Researcher: The target is single-stranded DNA-binding protein from Prevotella intermedia, possibly one domain of it: MLNAEIIGNLGCDAETRVNNGEKFYTFRVASSYKYVNKKTGEIVTETTWVSIVSRFLSEGILQYLKKGTKVFIRGRLEVKPYYGKDGKEHIGVNITANEVELCGGKSEDQNTETTESTNTNNNKIEDSDEPF

The starting nanobody, numbered sequentially like the target: EVQLVESGGGLVQPGGSLRLSCAASGFTFSPLAMAWFRQAPGKEREFVAESSSGGGTKYGASVVGRFTMSRDDSKNTVYLQMNSLRAEDTAVYYCAASSFLPEDGGYYYWGQGTLVTVSS

Modeller: Every structure and outcome here is a computed prediction, with no binding measured.

Researcher: What do S30G and S53L do to the nanobody in the first round?

Modeller: The pair ranks better and becomes the reference. In CDR1, G30 gives up serine's hydrogen bond to target N20. In CDR2, L53 goes beyond serine's light contact with target N19, packing against N19 and F24 and making a backbone hydrogen bond to R17. That packing may help, but the pose also shifts, breaking the salt bridge from binder E50 to target K85, and neither mutation is tested alone.

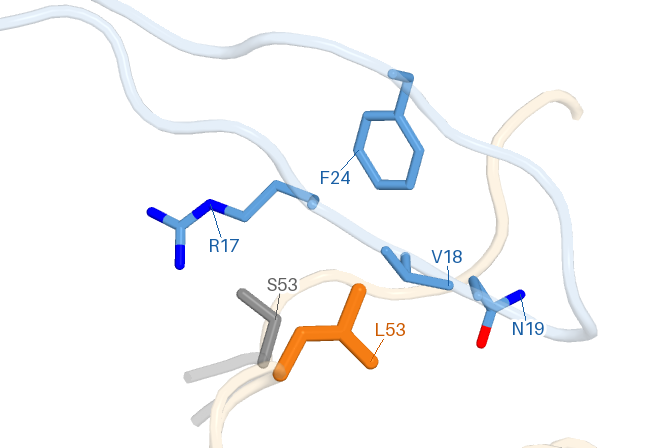
S53L near target R17, N19 and F24, with the old binder laid onto the new pose, the old side chain gray, the new orange and target residues blue. Here and below, any dashes link polar atoms that lie close in one sampled model; the text counts only contacts that most of the models share.

Researcher: What about S52Y with L101I?

Modeller: This is expected to be a stronger binder, so both carry forward. Position 52 has no persistent target contact either way. In CDR3, I101 keeps leucine's backbone hydrogen bonds to target R28 and S51 but loses its packing on T26. Binder E50 regains its salt bridge, which may contribute, though the mutated residues' own contacts don't explain the gain.

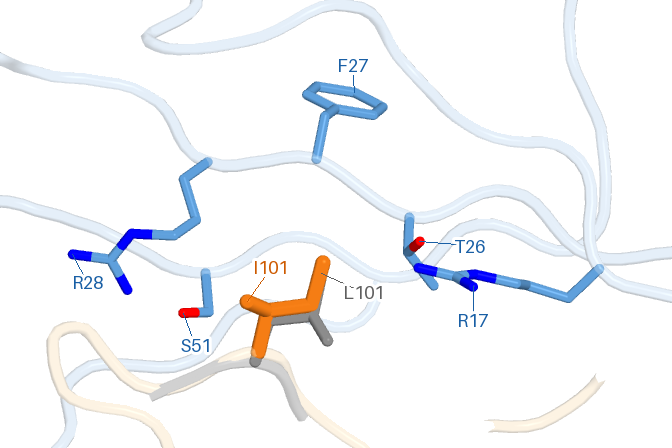
L101I near target T26, R28 and S51.

Researcher: And G30S, I101Y and G105D together?

Modeller: They rank far worse, and the reference stays. No reliable pose emerges, so the new contacts are unknown. Binder I101 was hydrogen-bonded through its backbone to target R28 and S51, while both glycines only grazed the target. A bulky tyrosine might disturb those bonds, but any of the three could be responsible.

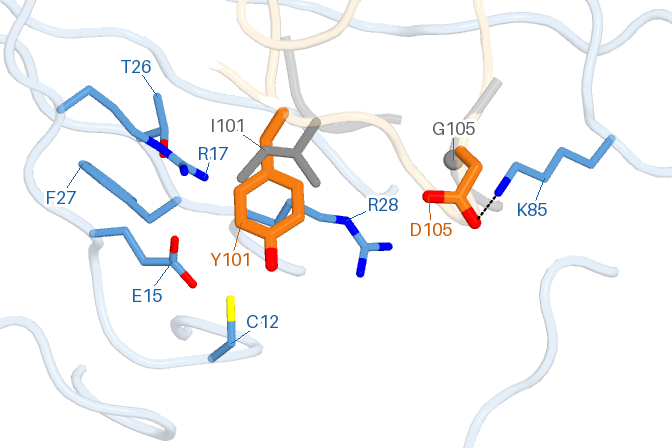
I101Y and G105D with target T26, R28 and K85.

Researcher: How do D104H and Y108G in CDR3 fare?

Modeller: The ranking is about level, and neither is kept. H104 rests against target H90, losing aspartate's hydrogen bonds to Y82 and H90 but also its proximity to the like-charged D86. G108 trades tyrosine's packing on target K80, P81, Y82 and G92, and its hydrogen bond to N94, for a backbone bond to K80. New contacts, including binder Y109 with target E78, may compensate.

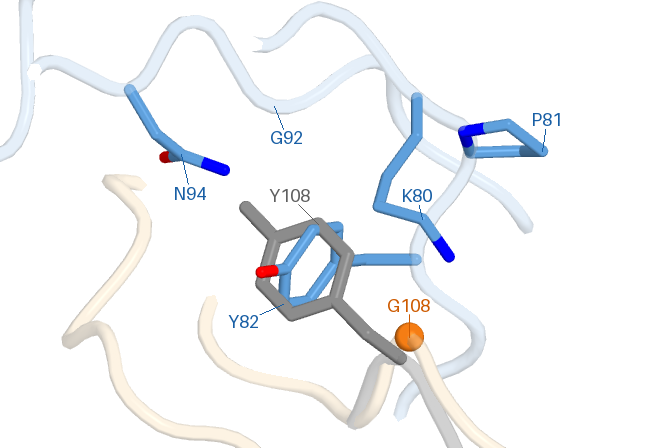
Y108G beside target K80, P81, Y82, G92 and N94.

Researcher: Next come F29N, E103Y and D104G.

Modeller: That design is predicted to bind more tightly and takes over as the reference. N29 replaces phenylalanine's packing on target F24, V53, R55 and T96 with a hydrogen bond to R55. Y103 lies against target W49, as glutamate did, but leaves R28. G104 drops aspartate's hydrogen bonds and only brushes target K85. Aromatic contact with W49, or removing the acid near D86, could help; this round can't separate them.

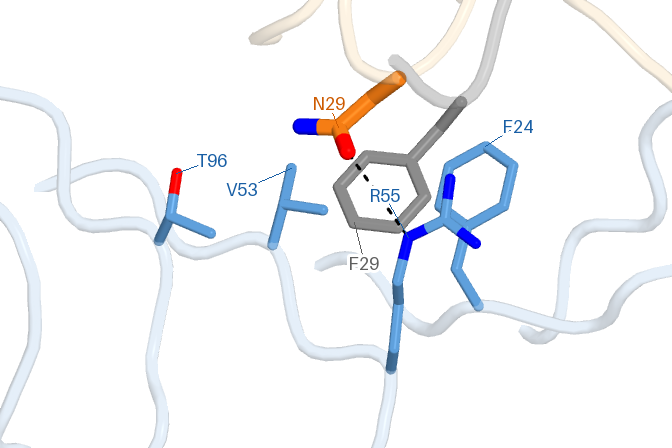
F29N with target F24, V53, R55 and T96.

Researcher: What happens with L32W, Y103A and Y108I?

Modeller: A much weaker binder is expected, and all three are dropped. There is no dependable pose to inspect. In the reference, L32 sits against target R17, F24 and T26, Y103 against W49, and Y108 against the K80 to Y82 stretch. Crowding from tryptophan and the loss of two aromatic rings are both plausible causes.

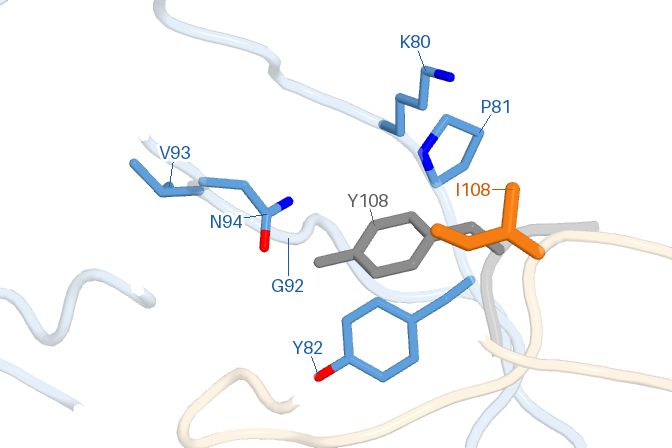
Y108I near target K80, P81, Y82 and N94.

Researcher: How about N29R, E50G and G104A?

Modeller: This round ranks worse, leaving the reference in place. R29 lies against target R55, putting two positive charges where there was a hydrogen bond, and G50 cannot form the salt bridge to target K85. A104 gains packing on target Y82 and H90 and backbone bonds to Y82 and K85. The less favorable charges probably outweigh those gains.

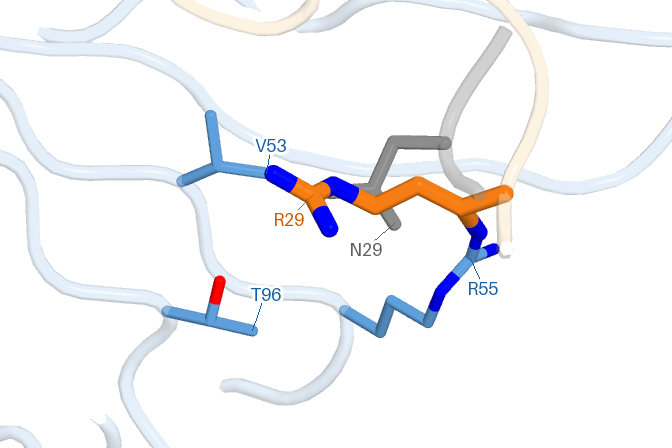
N29R beside target V53, R55 and T96.

Researcher: And I101V, Y108I and Y109L, all in CDR3?

Modeller: The prediction is for far weaker binding, so none stays. The complex has no trustworthy pose. The mutations shorten I101, which touched target F132, and remove two rings that lay against target K80. Y108I has now appeared in two large drops, but never alone, and glycine there was tolerated alongside D104H, so the tyrosine isn't shown to be essential.

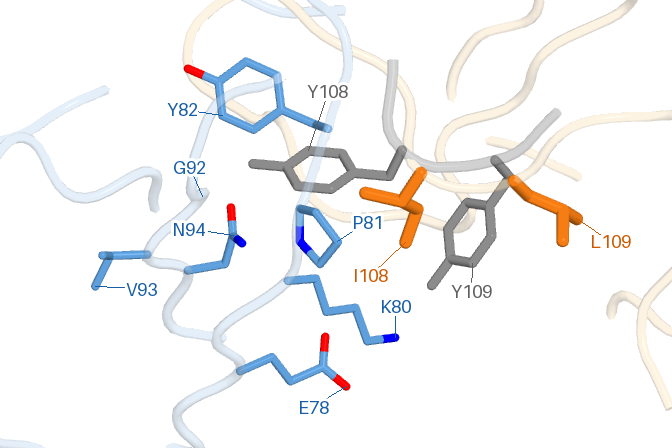
Y108I and Y109L near target E78, K80, Y82 and N94.

Researcher: What does L53A do by itself?

Modeller: It ranks better and is the new reference. Alanine gives up leucine's packing on target N19 and F24 and its backbone bond to R17, only skimming T16 to N19. Other binder residues gain: N29 meets target F24, Y52 meets R17, and framework N76 hydrogen-bonds to N19. The smaller side chain seems to let its neighbors settle against this strand.

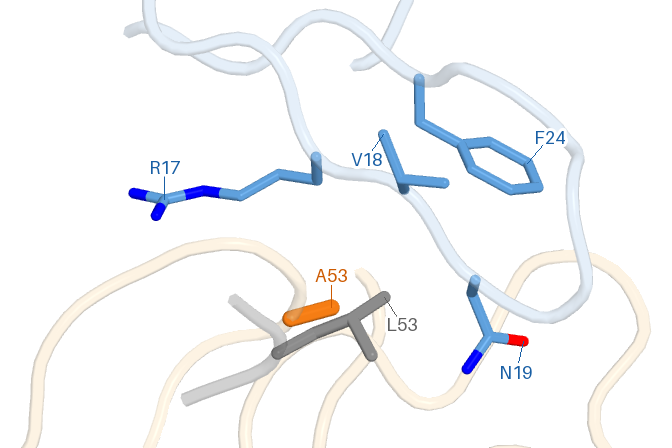
L53A with target R17, V18, N19 and F24.

Researcher: What about S99E in CDR3?

Modeller: It is predicted to bind more weakly and isn't kept. Serine and glutamate both scarcely reach target V53, so the direct contact explains little. Binder F100 loses its packing on target I52, and N76 its bond to N19, suggesting an indirect disturbance.

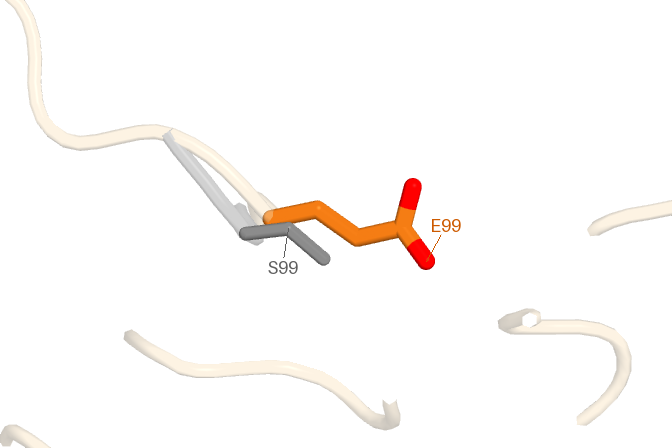
S99E, with no target residue close enough to draw.

Researcher: How do L32P and K58N go together?

Modeller: They rank far worse, and the reference holds. P32 loses leucine's packing on target F24 and just grazes N19. In CDR2, N58 removes a positive charge near target K85, which looks harmless. However, the pose shifts, separating binder N29 from target F24 and R55, and Y52 from R17. Proline's constrained backbone may be reshaping CDR1.

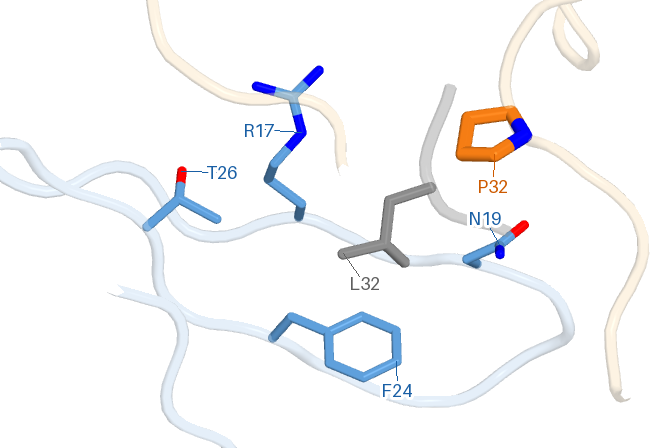
L32P near target R17, N19, F24 and T26.

Researcher: And L32P and K58N with A53L added?

Modeller: That ranks roughly even with the reference and isn't adopted. P32 now packs on target R17, F24 and T26, while L53 contacts R17 and F24 and regains its backbone bond to R17. N58 again hardly touches target K85. Only A53L differs from the previous round, so leucine offsets that loss, perhaps by supporting proline against F24. The preferred size at 53 appears to depend on its neighbors.

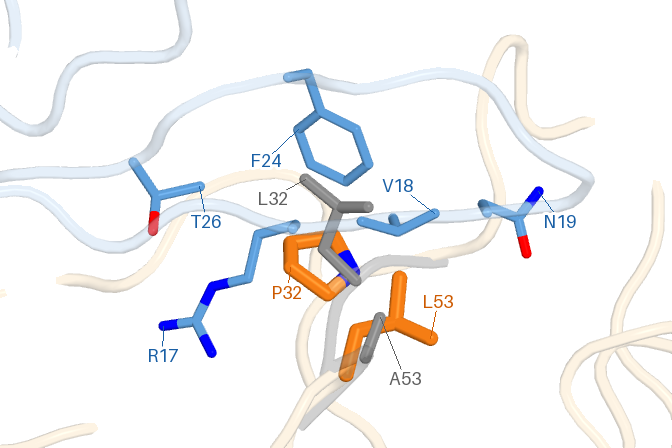
L32P and A53L with target R17, N19, F24 and T26.

Researcher: What does L32P do alone?

Modeller: It is expected to be a weaker binder, so leucine stays. Proline still touches target F24, but binder N29 loses that residue and N76 loses its hydrogen bond to target N19. With alanine at 53, proline seems to cost the contacts around it.

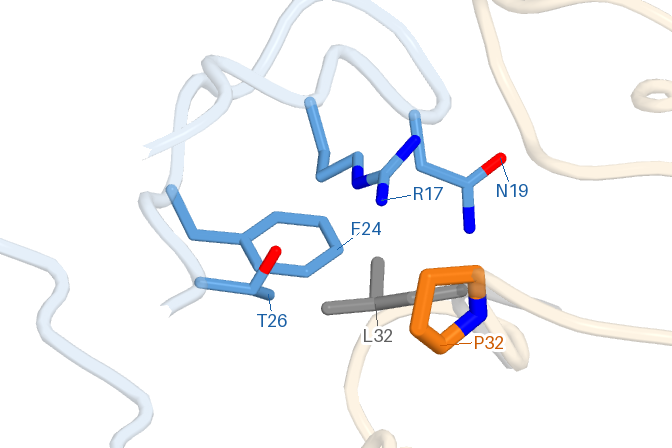
L32P beside target R17, N19, F24 and T26.

Researcher: How does F100I in CDR3 fare?

Modeller: Binding is predicted to be much weaker, and the mutation is discarded. Phenylalanine spans target S51, I52, V53, N94 and I95, whereas isoleucine reaches only V53 and N94. Binder N29, L32 and Y52 lose contacts too. Being hydrophobic is apparently not enough here: a broad, flat ring seems needed to cover both strands.

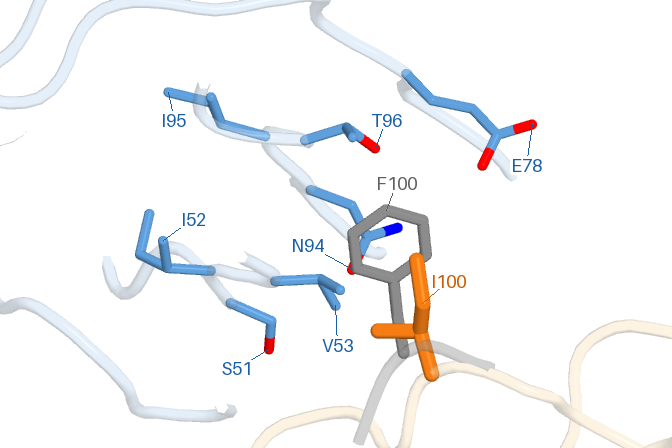
F100I against target S51, I52, V53, N94 and I95.

Researcher: What about A53I with I101F?

Modeller: The pair ranks far worse and is set aside. I53 packs on target N19. F101 adds contact with target R17 and keeps T26 and the backbone bond to S51, but loses the one to R28. Binder Y52 leaves target R17, and F100 leaves I52. Extra bulk at either position may displace these neighbors.

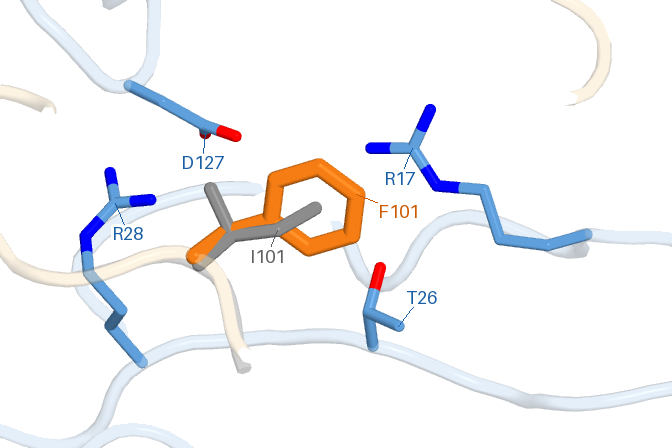
I101F near target R17, T26 and R28.

Researcher: And G54R in CDR2?

Modeller: A far weaker binder is expected, so glycine remains. Arginine turns a light touch on target V18 into packing, yet binder F47 loses target K85 and N76 loses N19. Those changes hardly explain so large a drop. Glycine's backbone freedom may matter, or a positive charge may be unwelcome near target R17.

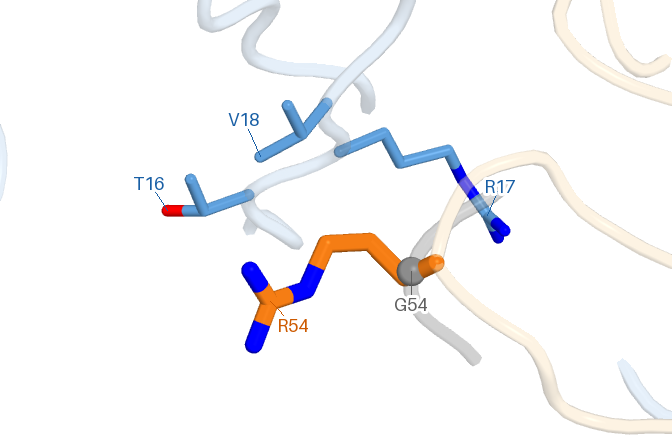
G54R beside target T16, R17 and V18.

Researcher: What does K58N do alone?

Modeller: The ranking is essentially unchanged, as is the reference. Asparagine removes the like charge near target K85 but makes little contact, while binder N76 loses target N19 and F100 loses I52. Relieving that repulsion brings no net gain, although K58N did deepen the drop when paired with L32P.

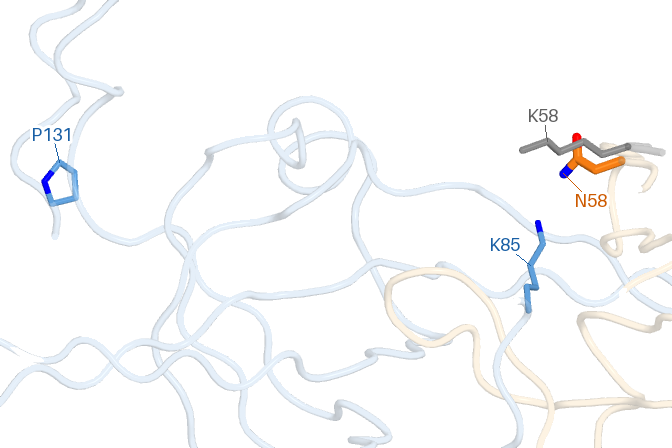
K58N near target K85 and P131.

Researcher: How do L32Y and Y107F turn out?

Modeller: They are predicted to bind far more weakly, and neither is retained. Y32 keeps target F24 and adds packing on R17 and N19 and a hydrogen bond to R17. F107 preserves the backbone bond to target Y83. But the pose moves, and binder N29 loses target F24 and R55. The larger ring at 32 is the likelier cause, though it isn't isolated.

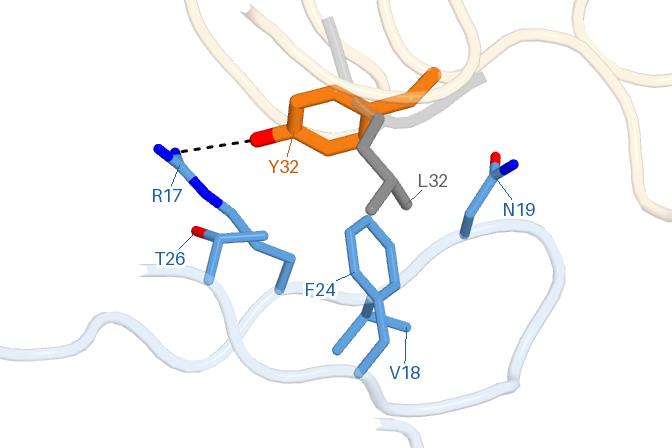
L32Y with target R17, N19, F24 and T26.

Researcher: Which design comes out best overall?

Modeller: The reference established by L53A, carrying F29N, S30G, S52Y, S53A, L101I, E103Y and D104G. It ranks far better than the start, with moderate confidence in its predicted interface.

Its sequence is: EVQLVESGGGLVQPGGSLRLSCAASGFTNGPLAMAWFRQAPGKEREFVAESYAGGGTKYGASVVGRFTMSRDDSKNTVYLQMNSLRAEDTAVYYCAASSFIPYGGGYYYWGQGTLVTVSS

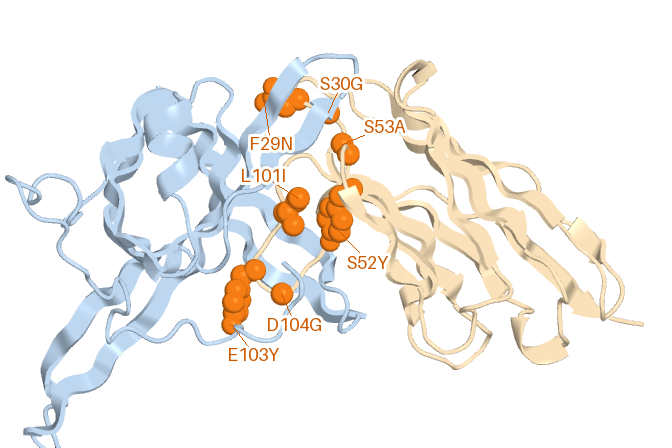
The final complex, with the target pale blue, the binder pale orange and side chains that differ from the start as orange spheres.

Researcher: So what does this target want from a binder?

Modeller: The predictions favor a CDR3 lying along the target's strands. The clearest case is aromatic F100, covering target S51 to V53, N94 and I95. Beside it, they favor aliphatic I101, whose backbone bonds to target R28 and S51. Binder Y103 on target W49, Y107 bonded to Y83's backbone and Y108 along K80 to Y82 extend the interface, though their individual worth is unresolved.

Around target R17, N19 and F24, they favor leucine at binder position 32, with small residues at 53 and 54. Neutral, polar N29 suits target R55, and acidic E50 suits target K85, although the evidence for both comes from combined mutations.

They disfavor isoleucine at 100, glutamate at 99, arginine at 54, and proline at 32 unless leucine at 53 accompanies it. More tentatively, they argue against large rings at 32 or 101, isoleucine at 108 and a positive charge facing target R55. Extra contact at one position often fails to pay when its neighbors lose theirs.